Designing a minibinder against alligator interleukin-18-binding protein

The target was interleukin-18-binding protein from alligator, possibly a single domain of it. Its site combined exposed strands and neighboring loops, with hydrophobic side chains flanked by charged ones.

Target sequence: MCSPGADPRSAGAWLPLVLLCGCVQLCRTDASSKLLPEIIYPLKPLPRPALGANFSVSCEAKSAFRDMTIMYWLANLSFVEKLYPNGAVQEGAVRKEPTGTGVVMQRELRFKAFSNKDLNTHFMCVVKNPAGVATTTLQWQPETAAGTEGPVQDSLHS

The starting binder had 64 residues in three helices: DQFEEILEEFSEEELEEILKDMTPFAMDLIEEIKESKNPEKIKEMLKPIQDFLKFLILYLKKNA

Predicted structure:
Amino acid sequence: MCSPGADPRSAGAWLPLVLLCGCVQLCRTDASSKLLPEIIYPLKPLPRPALGANFSVSCEAKSAFRDMTIMYWLANLSFVEKLYPNGAVQEGAVRKEPTGTGVVMQRELRFKAFSNKDLNTHFMCVVKNPAGVATTTLQWQPETAAGTEGPVQDSLHS
Amino acid sequence: DQFEEILEEFSEEELEEILKDMTPFAMDLIEEIKESKNPEKIKEMLKPIQDFLKFLILYLKKNA
């Protein structure tokens, strides 16, 4: 006898229901976690562009939802066009490549002439779908890229 | 249409989980729209909300 409001003393009657529910819940949990958006790039600090350089970087992500996935860049937690109304830094259009039931997406962040303002701006790519949010922040390699093998020991130059 | 594919590919339990996740997704987009003053960004964020409503209608029809 399986009784939802049951006396704990009849736990043996509930064991089959618990096993069935547990198995179903585990499958649902695994499927749900695989639906989260996944940022593929950028994941590591990038080589620092020369001042004045025309430079772009693409945020690349996978999503299980071809139609309900949004991707955008933030500059200091605002939309890029708010911090850069003159267009010195711009987003490109979202590009999508279908993959089975999902999508691989990319969206460029374009610097017309890379500047010290850009070095001091916190750029973050945000990807959202119904399952959740993924973010990545642009990080620049140190100016002395040739000596980046020693992490804290170069603090004399910082 | 991906919505038809999603309805066919996932179990009923998985679909219920996806639907439960869509509410906070839609609410988050609405908050972002409220904070934007850029009509083009608002348009970009409205599209997924419209898609969510379309998916919800298809799901309810499947279960009618």
């Amino acid at each position: 006898m399986c009784s939802p409001g049951a006396d704990p003393r009849s736990a043996g009657a509930w064991l089959p229901l618990v096993l069935l529910c547990g198995c179903v819940q585990l499958c649902r949990t695994d499927a749900s976690s695989k639906l989260l958006p996944e940022i593929i790039y950028p994941l590591k600090p990038l080589p620092r562009p020369a001042l004045g350089a025309n430079f772009s970087v693409s945020c690349e992500a996978k999503s299980a939802f071809r139609d309900m996935t949004i991707m955008y860049w933030l500059a200091n937690l605002s939309f890029v066009e708010k911090l850069y109304p003159n267009g010195a830094v711009q987003e490109g259009a979202v590009r999508k490549e279908p993959t089975g039931t999902g999508v691989v997406m990319q969206r460029e962040l374009r610097f017309k002439a890379f500047s010290n303002k850009d070095l001091n701006t916190h750029f973050m790519c945000v990807v959202k779908n119904p399952a959740g949010v993924a973010t990545t922040t642009l990080q620049w390699q140190p100016e002395t890229a040739a000596g980046t093998e020693g992490p804290v020991q170069d603090s004399l130059h910082s | 249409d991906q919505f038809e594919e999603i309805l066919e590919e996932f179990s009923e339990e998985e679909l219920e989980e996806i639907l439960k996740d869509m509410t906070p997704f839609a609410m988050d987009l609405i908050e972002e729209i409220k904070e934007s003053k850029n009509p083009e960004k608002i348009k970009e964020m409205l599209k997924p909300i419209q898609d969510f409503l379309k998916f919800l209608i298809l799901y309810l029809k499947k279960n009618a």

All structures and outcomes here were predicted by computation, and none was tested experimentally. Each mutant was made from the current lead, the best design up to that point. Target residues are marked as such; all others are the binder's.

1. Under Glu14→Lys, Met22→Ser and Phe52→His, predicted affinity fell below that of the starting design. Met22 had rested against target Met68 and Pro130, but serine reached only the proline. Position 14 lost its contact with target Ala31, and Asp28 its salt bridge to target Lys128. Thinner hydrophobic packing plausibly contributed.

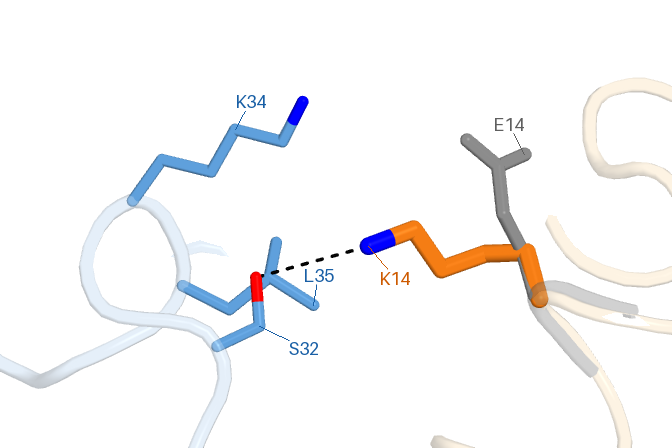
Glu14→Lys near target Ser32, Lys34 and Leu35, with the old binder overlaid on the new pose (old side chain gray, new orange, target blue). These views use one predicted model apiece and draw its polar contacts as dashes; a bond that most other predictions lack is treated as absent in the text.

2. With Asp28→Asn, Lys41→Asp and Glu44→Asp, binding was expected to decrease sharply relative to the current lead. The original residues had formed salt bridges with target Lys128, Glu91 and Arg107, respectively. No reliable complex emerged, so harm from neutralizing, reversing and shortening these charged groups remained an inference.

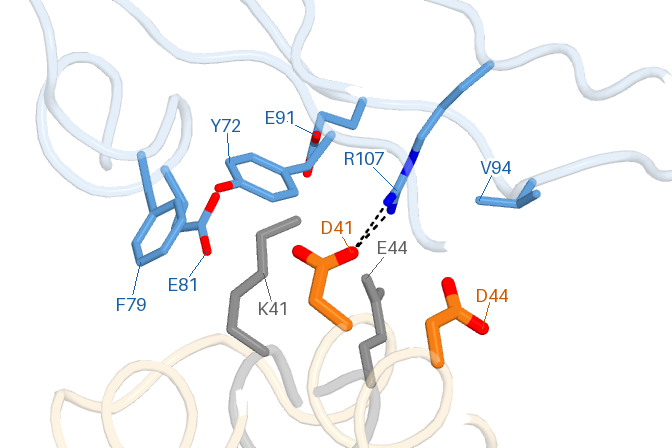
Lys41→Asp and Glu44→Asp with target Phe79, Glu91 and Arg107.

3. Carrying Ser36→Thr, the binder was predicted to bind better, and it became the current lead. Both loop residues lay against target Phe79. Threonine's extra methyl group may have suited the aromatic ring, although no new contact accounted for the gain.

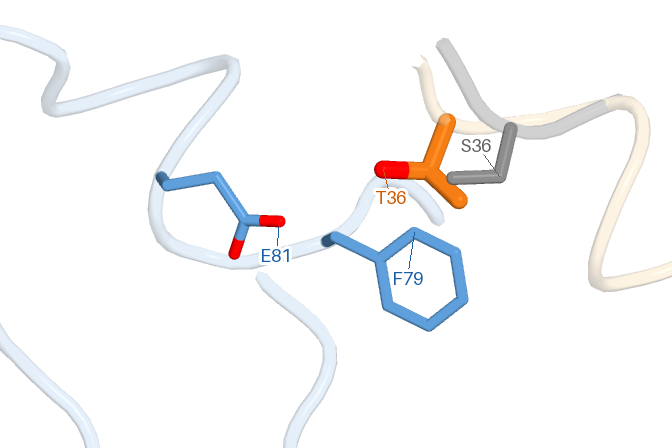
Ser36→Thr beside target Phe79 and Glu81.

4. With Gln2→Val, Glu17→His and Glu35→Ala in place, the modelled binder underperformed the current lead. Gln2 had hydrogen-bonded to the backbone of target Ala64, Arg66 and Thr101, which valine's side chain could not do. Ala35 also only grazed target Phe79, where glutamate had packed. Either loss could have mattered.

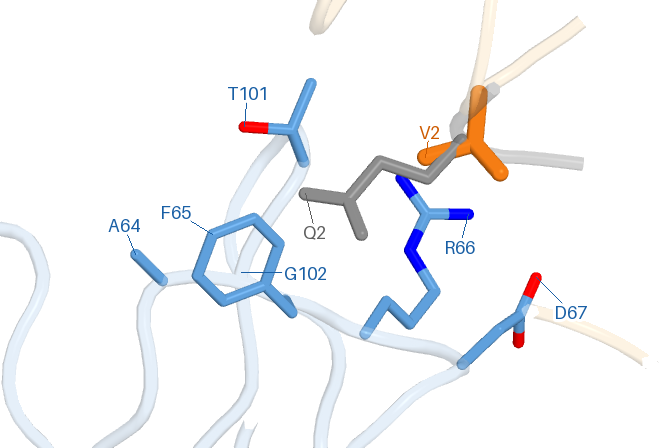
Gln2→Val near target Ala64, Arg66 and Thr101.

5. Computationally, the mutant carrying Glu5→Asp, Glu17→Lys and Lys41→Ala bound very unfavorably compared with the current lead. It could not be placed reliably on the target. Glu5 had paired with target Arg66 and Lys41 with target Glu91, so disrupted salt bridges were a possible cause.

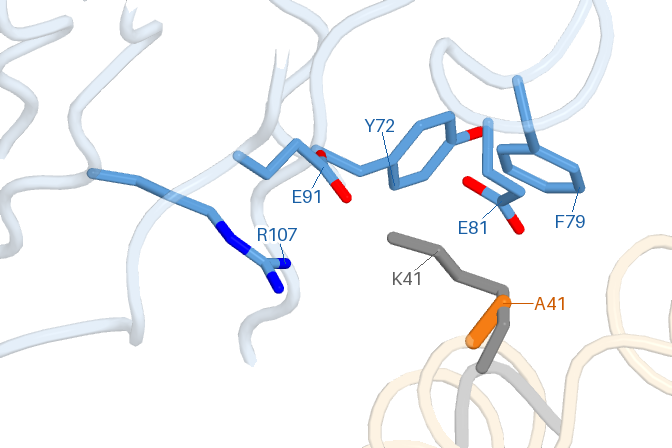
Lys41→Ala, overlaid on the earlier pose, near target Phe79, Glu81 and Glu91.

6. Under Gln2→Leu, Glu9→Asp and Phe55→Leu, predicted affinity dropped far below the current lead's. Leu2 touched target Asp67 but gave up glutamine's hydrogen bonds to the target backbone. Leu55 gained contact with target Met68, apparently too little compensation, while position 9 stayed unengaged.

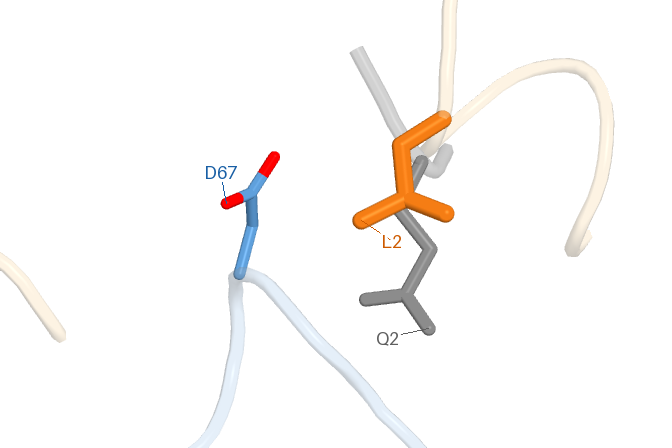
Gln2→Leu beside target Asp67, with the old binder overlaid on the new pose.

7. With Pro48→Tyr, binding was expected to decrease relative to the current lead. Where proline had only brushed the surface, tyrosine pressed against target Met68, Thr69 and Ile70. The binder shifted, and Phe25 exchanged target Met68, Asn129 and Pro130 for target Ile70. The bulky ring seemingly won local contacts at the expense of the wider fit.

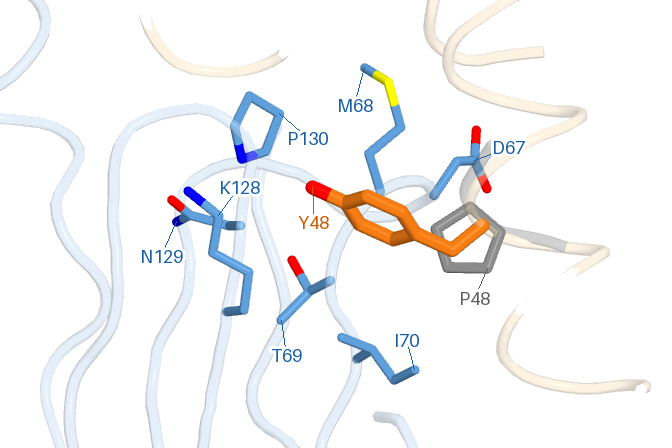
Pro48→Tyr with target Met68, Thr69, Ile70 and Pro130.

8. Carrying Leu29→Asn, Glu32→Arg and Lys41→Phe, the binder was predicted to bind worse than the current lead. Polar Asn29 scarcely reached target Ile70, which leucine had covered. Arg32 met target Phe79 but lost glutamate's hydrogen bond to target Tyr72 and salt bridge to target Lys128. Phe41 could not pair with target Glu91. Packing and charge matching probably both suffered.

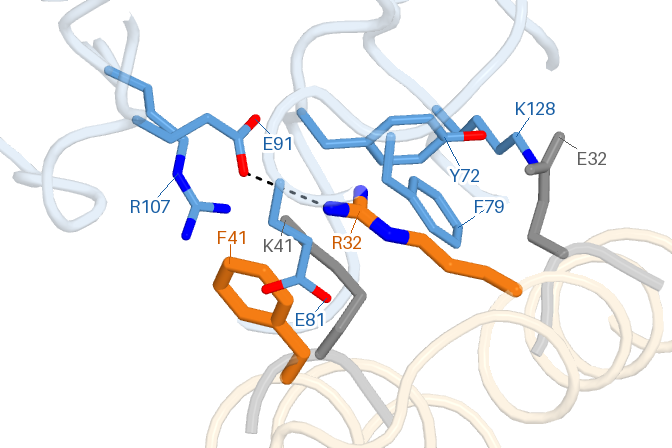
Glu32→Arg and Lys41→Phe among target Tyr72, Phe79, Glu91 and Lys128.

9. With Lys20→Glu, Pro48→Ala and Leu56→Ala in place, the modelled binder outbound the current lead and succeeded it. Ala48 settled against target Ile70, and the backbones of Lys37 and Asn38 gained hydrogen bonds to target Glu81. Removing proline may have relaxed the third helix. Positions 20 and 56 made no lasting target contact, but indirect contributions could not be excluded.

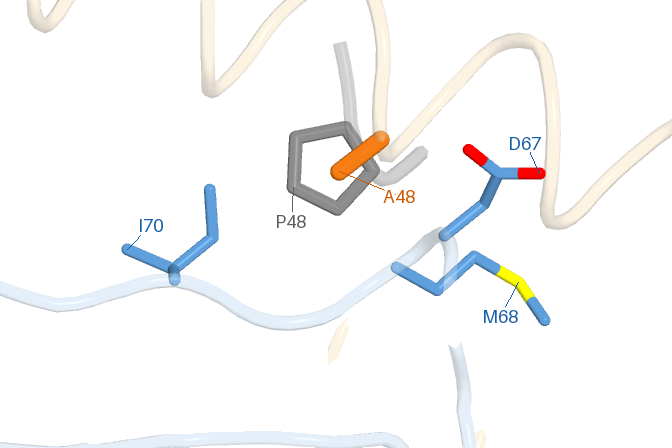
Pro48→Ala beside target Asp67, Met68 and Ile70.

10. Computationally, the Glu17→Trp mutant bound unfavorably compared with the current lead. Glutamate had hardly met the target, whereas tryptophan lay against target Ser32, Leu35 and Ala131. These added contacts did not explain the decline.

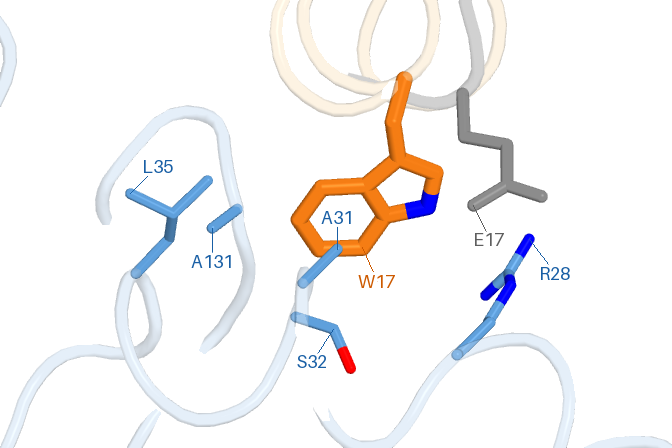
Glu17→Trp near target Ser32, Leu35 and Ala131.

11. Under Gln2→Met, Phe10→Gln and Glu44→Tyr, predicted affinity moved downward. Position 2 lost its hydrogen bonds, position 10 its packing against target Lys34 and Leu35, and position 44 its salt bridge to target Arg107. A new hydrogen bond from Tyr44 to the backbone of target Met71 apparently did not repay those losses.

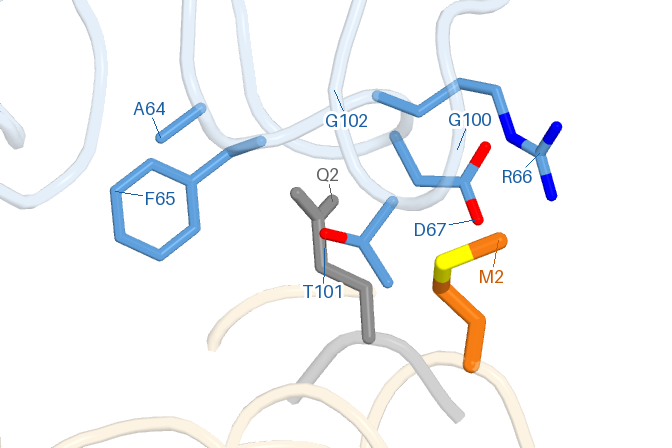
Gln2→Met beside target Ala64, Phe65 and Arg66.

12. With Phe10→Tyr, Phe25→Met and Lys41→Tyr, binding was expected to fall steeply relative to the current lead. Phe25 had spanned target Met68, Lys128, Asn129 and Pro130; methionine kept only the lysine and added target Gly132. Tyr41 traded salt bridges to target Glu81 and Glu91 for packing and a hydrogen bond. Losing the broad ring at 25 and the charge at 41 may both have hurt.

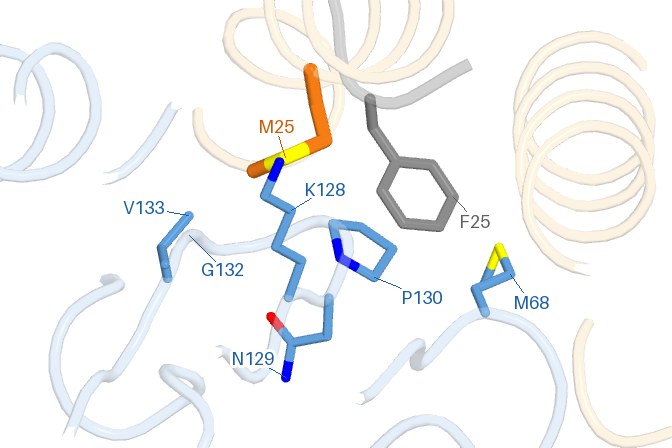
Phe25→Met among target Met68, Lys128, Pro130 and Gly132.

13. Carrying Gln2→Leu, Phe3→Ile and Glu44→Trp, the binder was predicted to bind far worse than the current lead. Leu2 lacked glutamine's hydrogen bonds, and Ile3 lost phenylalanine's contact with target Met68. Trp44 covered target Ile70, Met71 and Val94 but forfeited the salt bridge to target Arg107. Hydrophobic bulk seemed a poor substitute for matched polar groups.

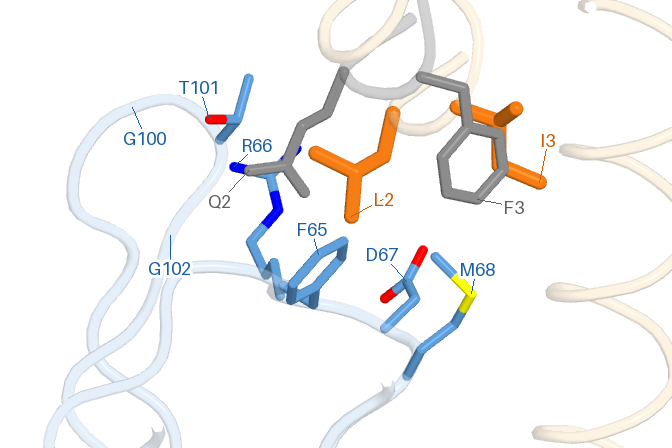
Gln2→Leu and Phe3→Ile near target Arg66, Asp67 and Met68.

14. With Glu17→Asp, Leu29→Ile and Ala48→Pro in place, the modelled binder greatly underperformed the current lead. Ile29 largely withdrew from target Ile70, and the backbone hydrogen bonds to target Glu81 disappeared. Those bonds had arrived alongside Ala48, suggesting that proline altered how the third helix and its preceding loop sat.

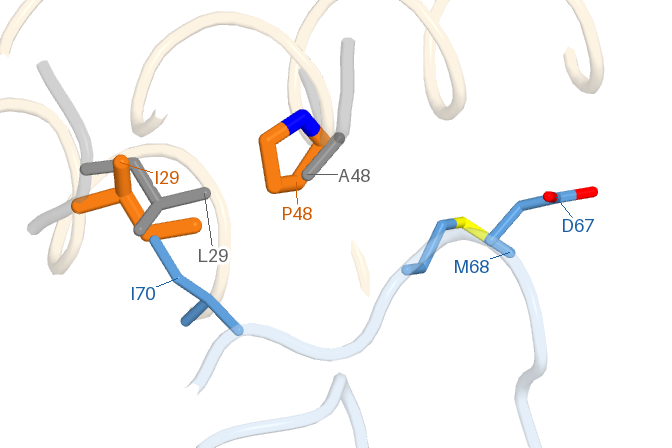
Ala48→Pro and Leu29→Ile near target Met68 and Ile70.

15. Computationally, the mutant carrying Asp21→Met, Pro24→Gly and Asn38→Ser bound more favorably and became the current lead. Met21 nestled against target Ser32, Pro130 and Ala131, a largely nonpolar patch that aspartate had scarcely reached. Ser38 contacted target Phe79 and hydrogen-bonded to target Glu81, while position 24 stayed off the interface. Better packing was plausible, but no replacement could be credited individually.

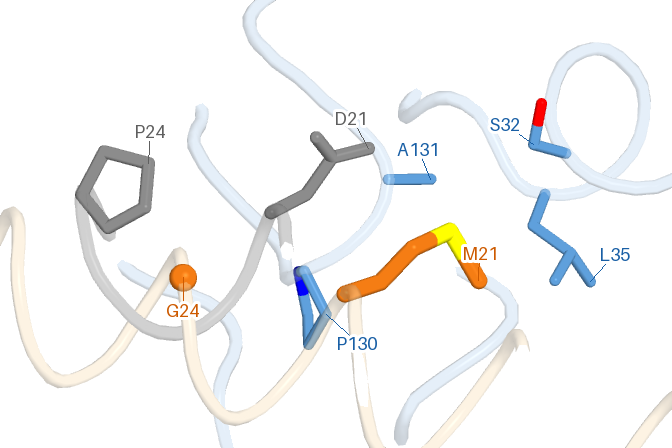
Asp21→Met and Pro24→Gly with target Ser32, Pro130 and Ala131.

16. Under Lys41→Leu, Met45→Tyr and Ala48→Gln, predicted affinity moved sharply downward. Leu41 kept contact with target Phe79 but lost the salt bridges to target Glu81 and Glu91. Tyr45 still met target Ile70, and Gln48 added hydrogen bonds to the target backbone, yet Glu32 lost its bond to target Tyr72. Lost charge and added bulk were both possible causes.

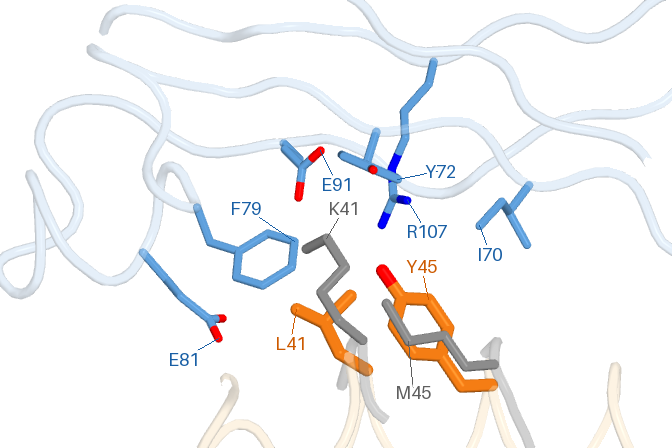
Lys41→Leu and Met45→Tyr among target Ile70, Phe79, Glu81 and Glu91.

The best design was mutant 15, predicted to bind far better than the start, with a confidently modelled interface. It carried Lys20→Glu, Asp21→Met, Pro24→Gly, Ser36→Thr, Asn38→Ser, Pro48→Ala and Leu56→Ala.

Final sequence: DQFEEILEEFSEEELEEILEMMTGFAMDLIEEIKETKSPEKIKEMLKAIQDFLKFAILYLKKNA

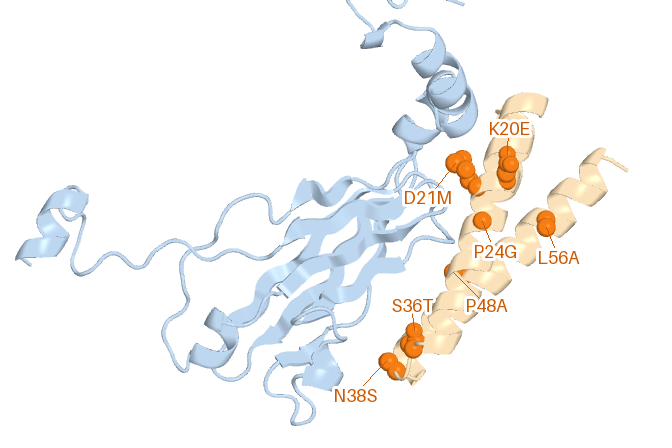
The final complex, with the target pale blue, the binder pale orange and the replaced side chains as orange spheres.

Overall, the predictions favored a hydrophobic center: Met21, Met22 and aromatic Phe25 around target Pro130, Phe3 against target Met68, and Leu29, Met45 and a small Ala48 over target Ile70. Compact Thr36 and Ser38 suited target Phe79. Around this center they favored matched polar groups: Gln2 for the backbone of target Ala64 and Arg66, Glu32 for target Tyr72 and Lys128, Lys41 for target Glu81 and Glu91, and Glu44 for target Arg107.

They disfavored nonpolar residues at 2, loss of the positive charge at 41, aromatics at 44, proline or large residues at 48, and tryptophan at 17. Most of these preferences were inferred from combined replacements, but Tyr48 and Trp17, each tried alone, showed that added contact could accompany weaker predicted binding.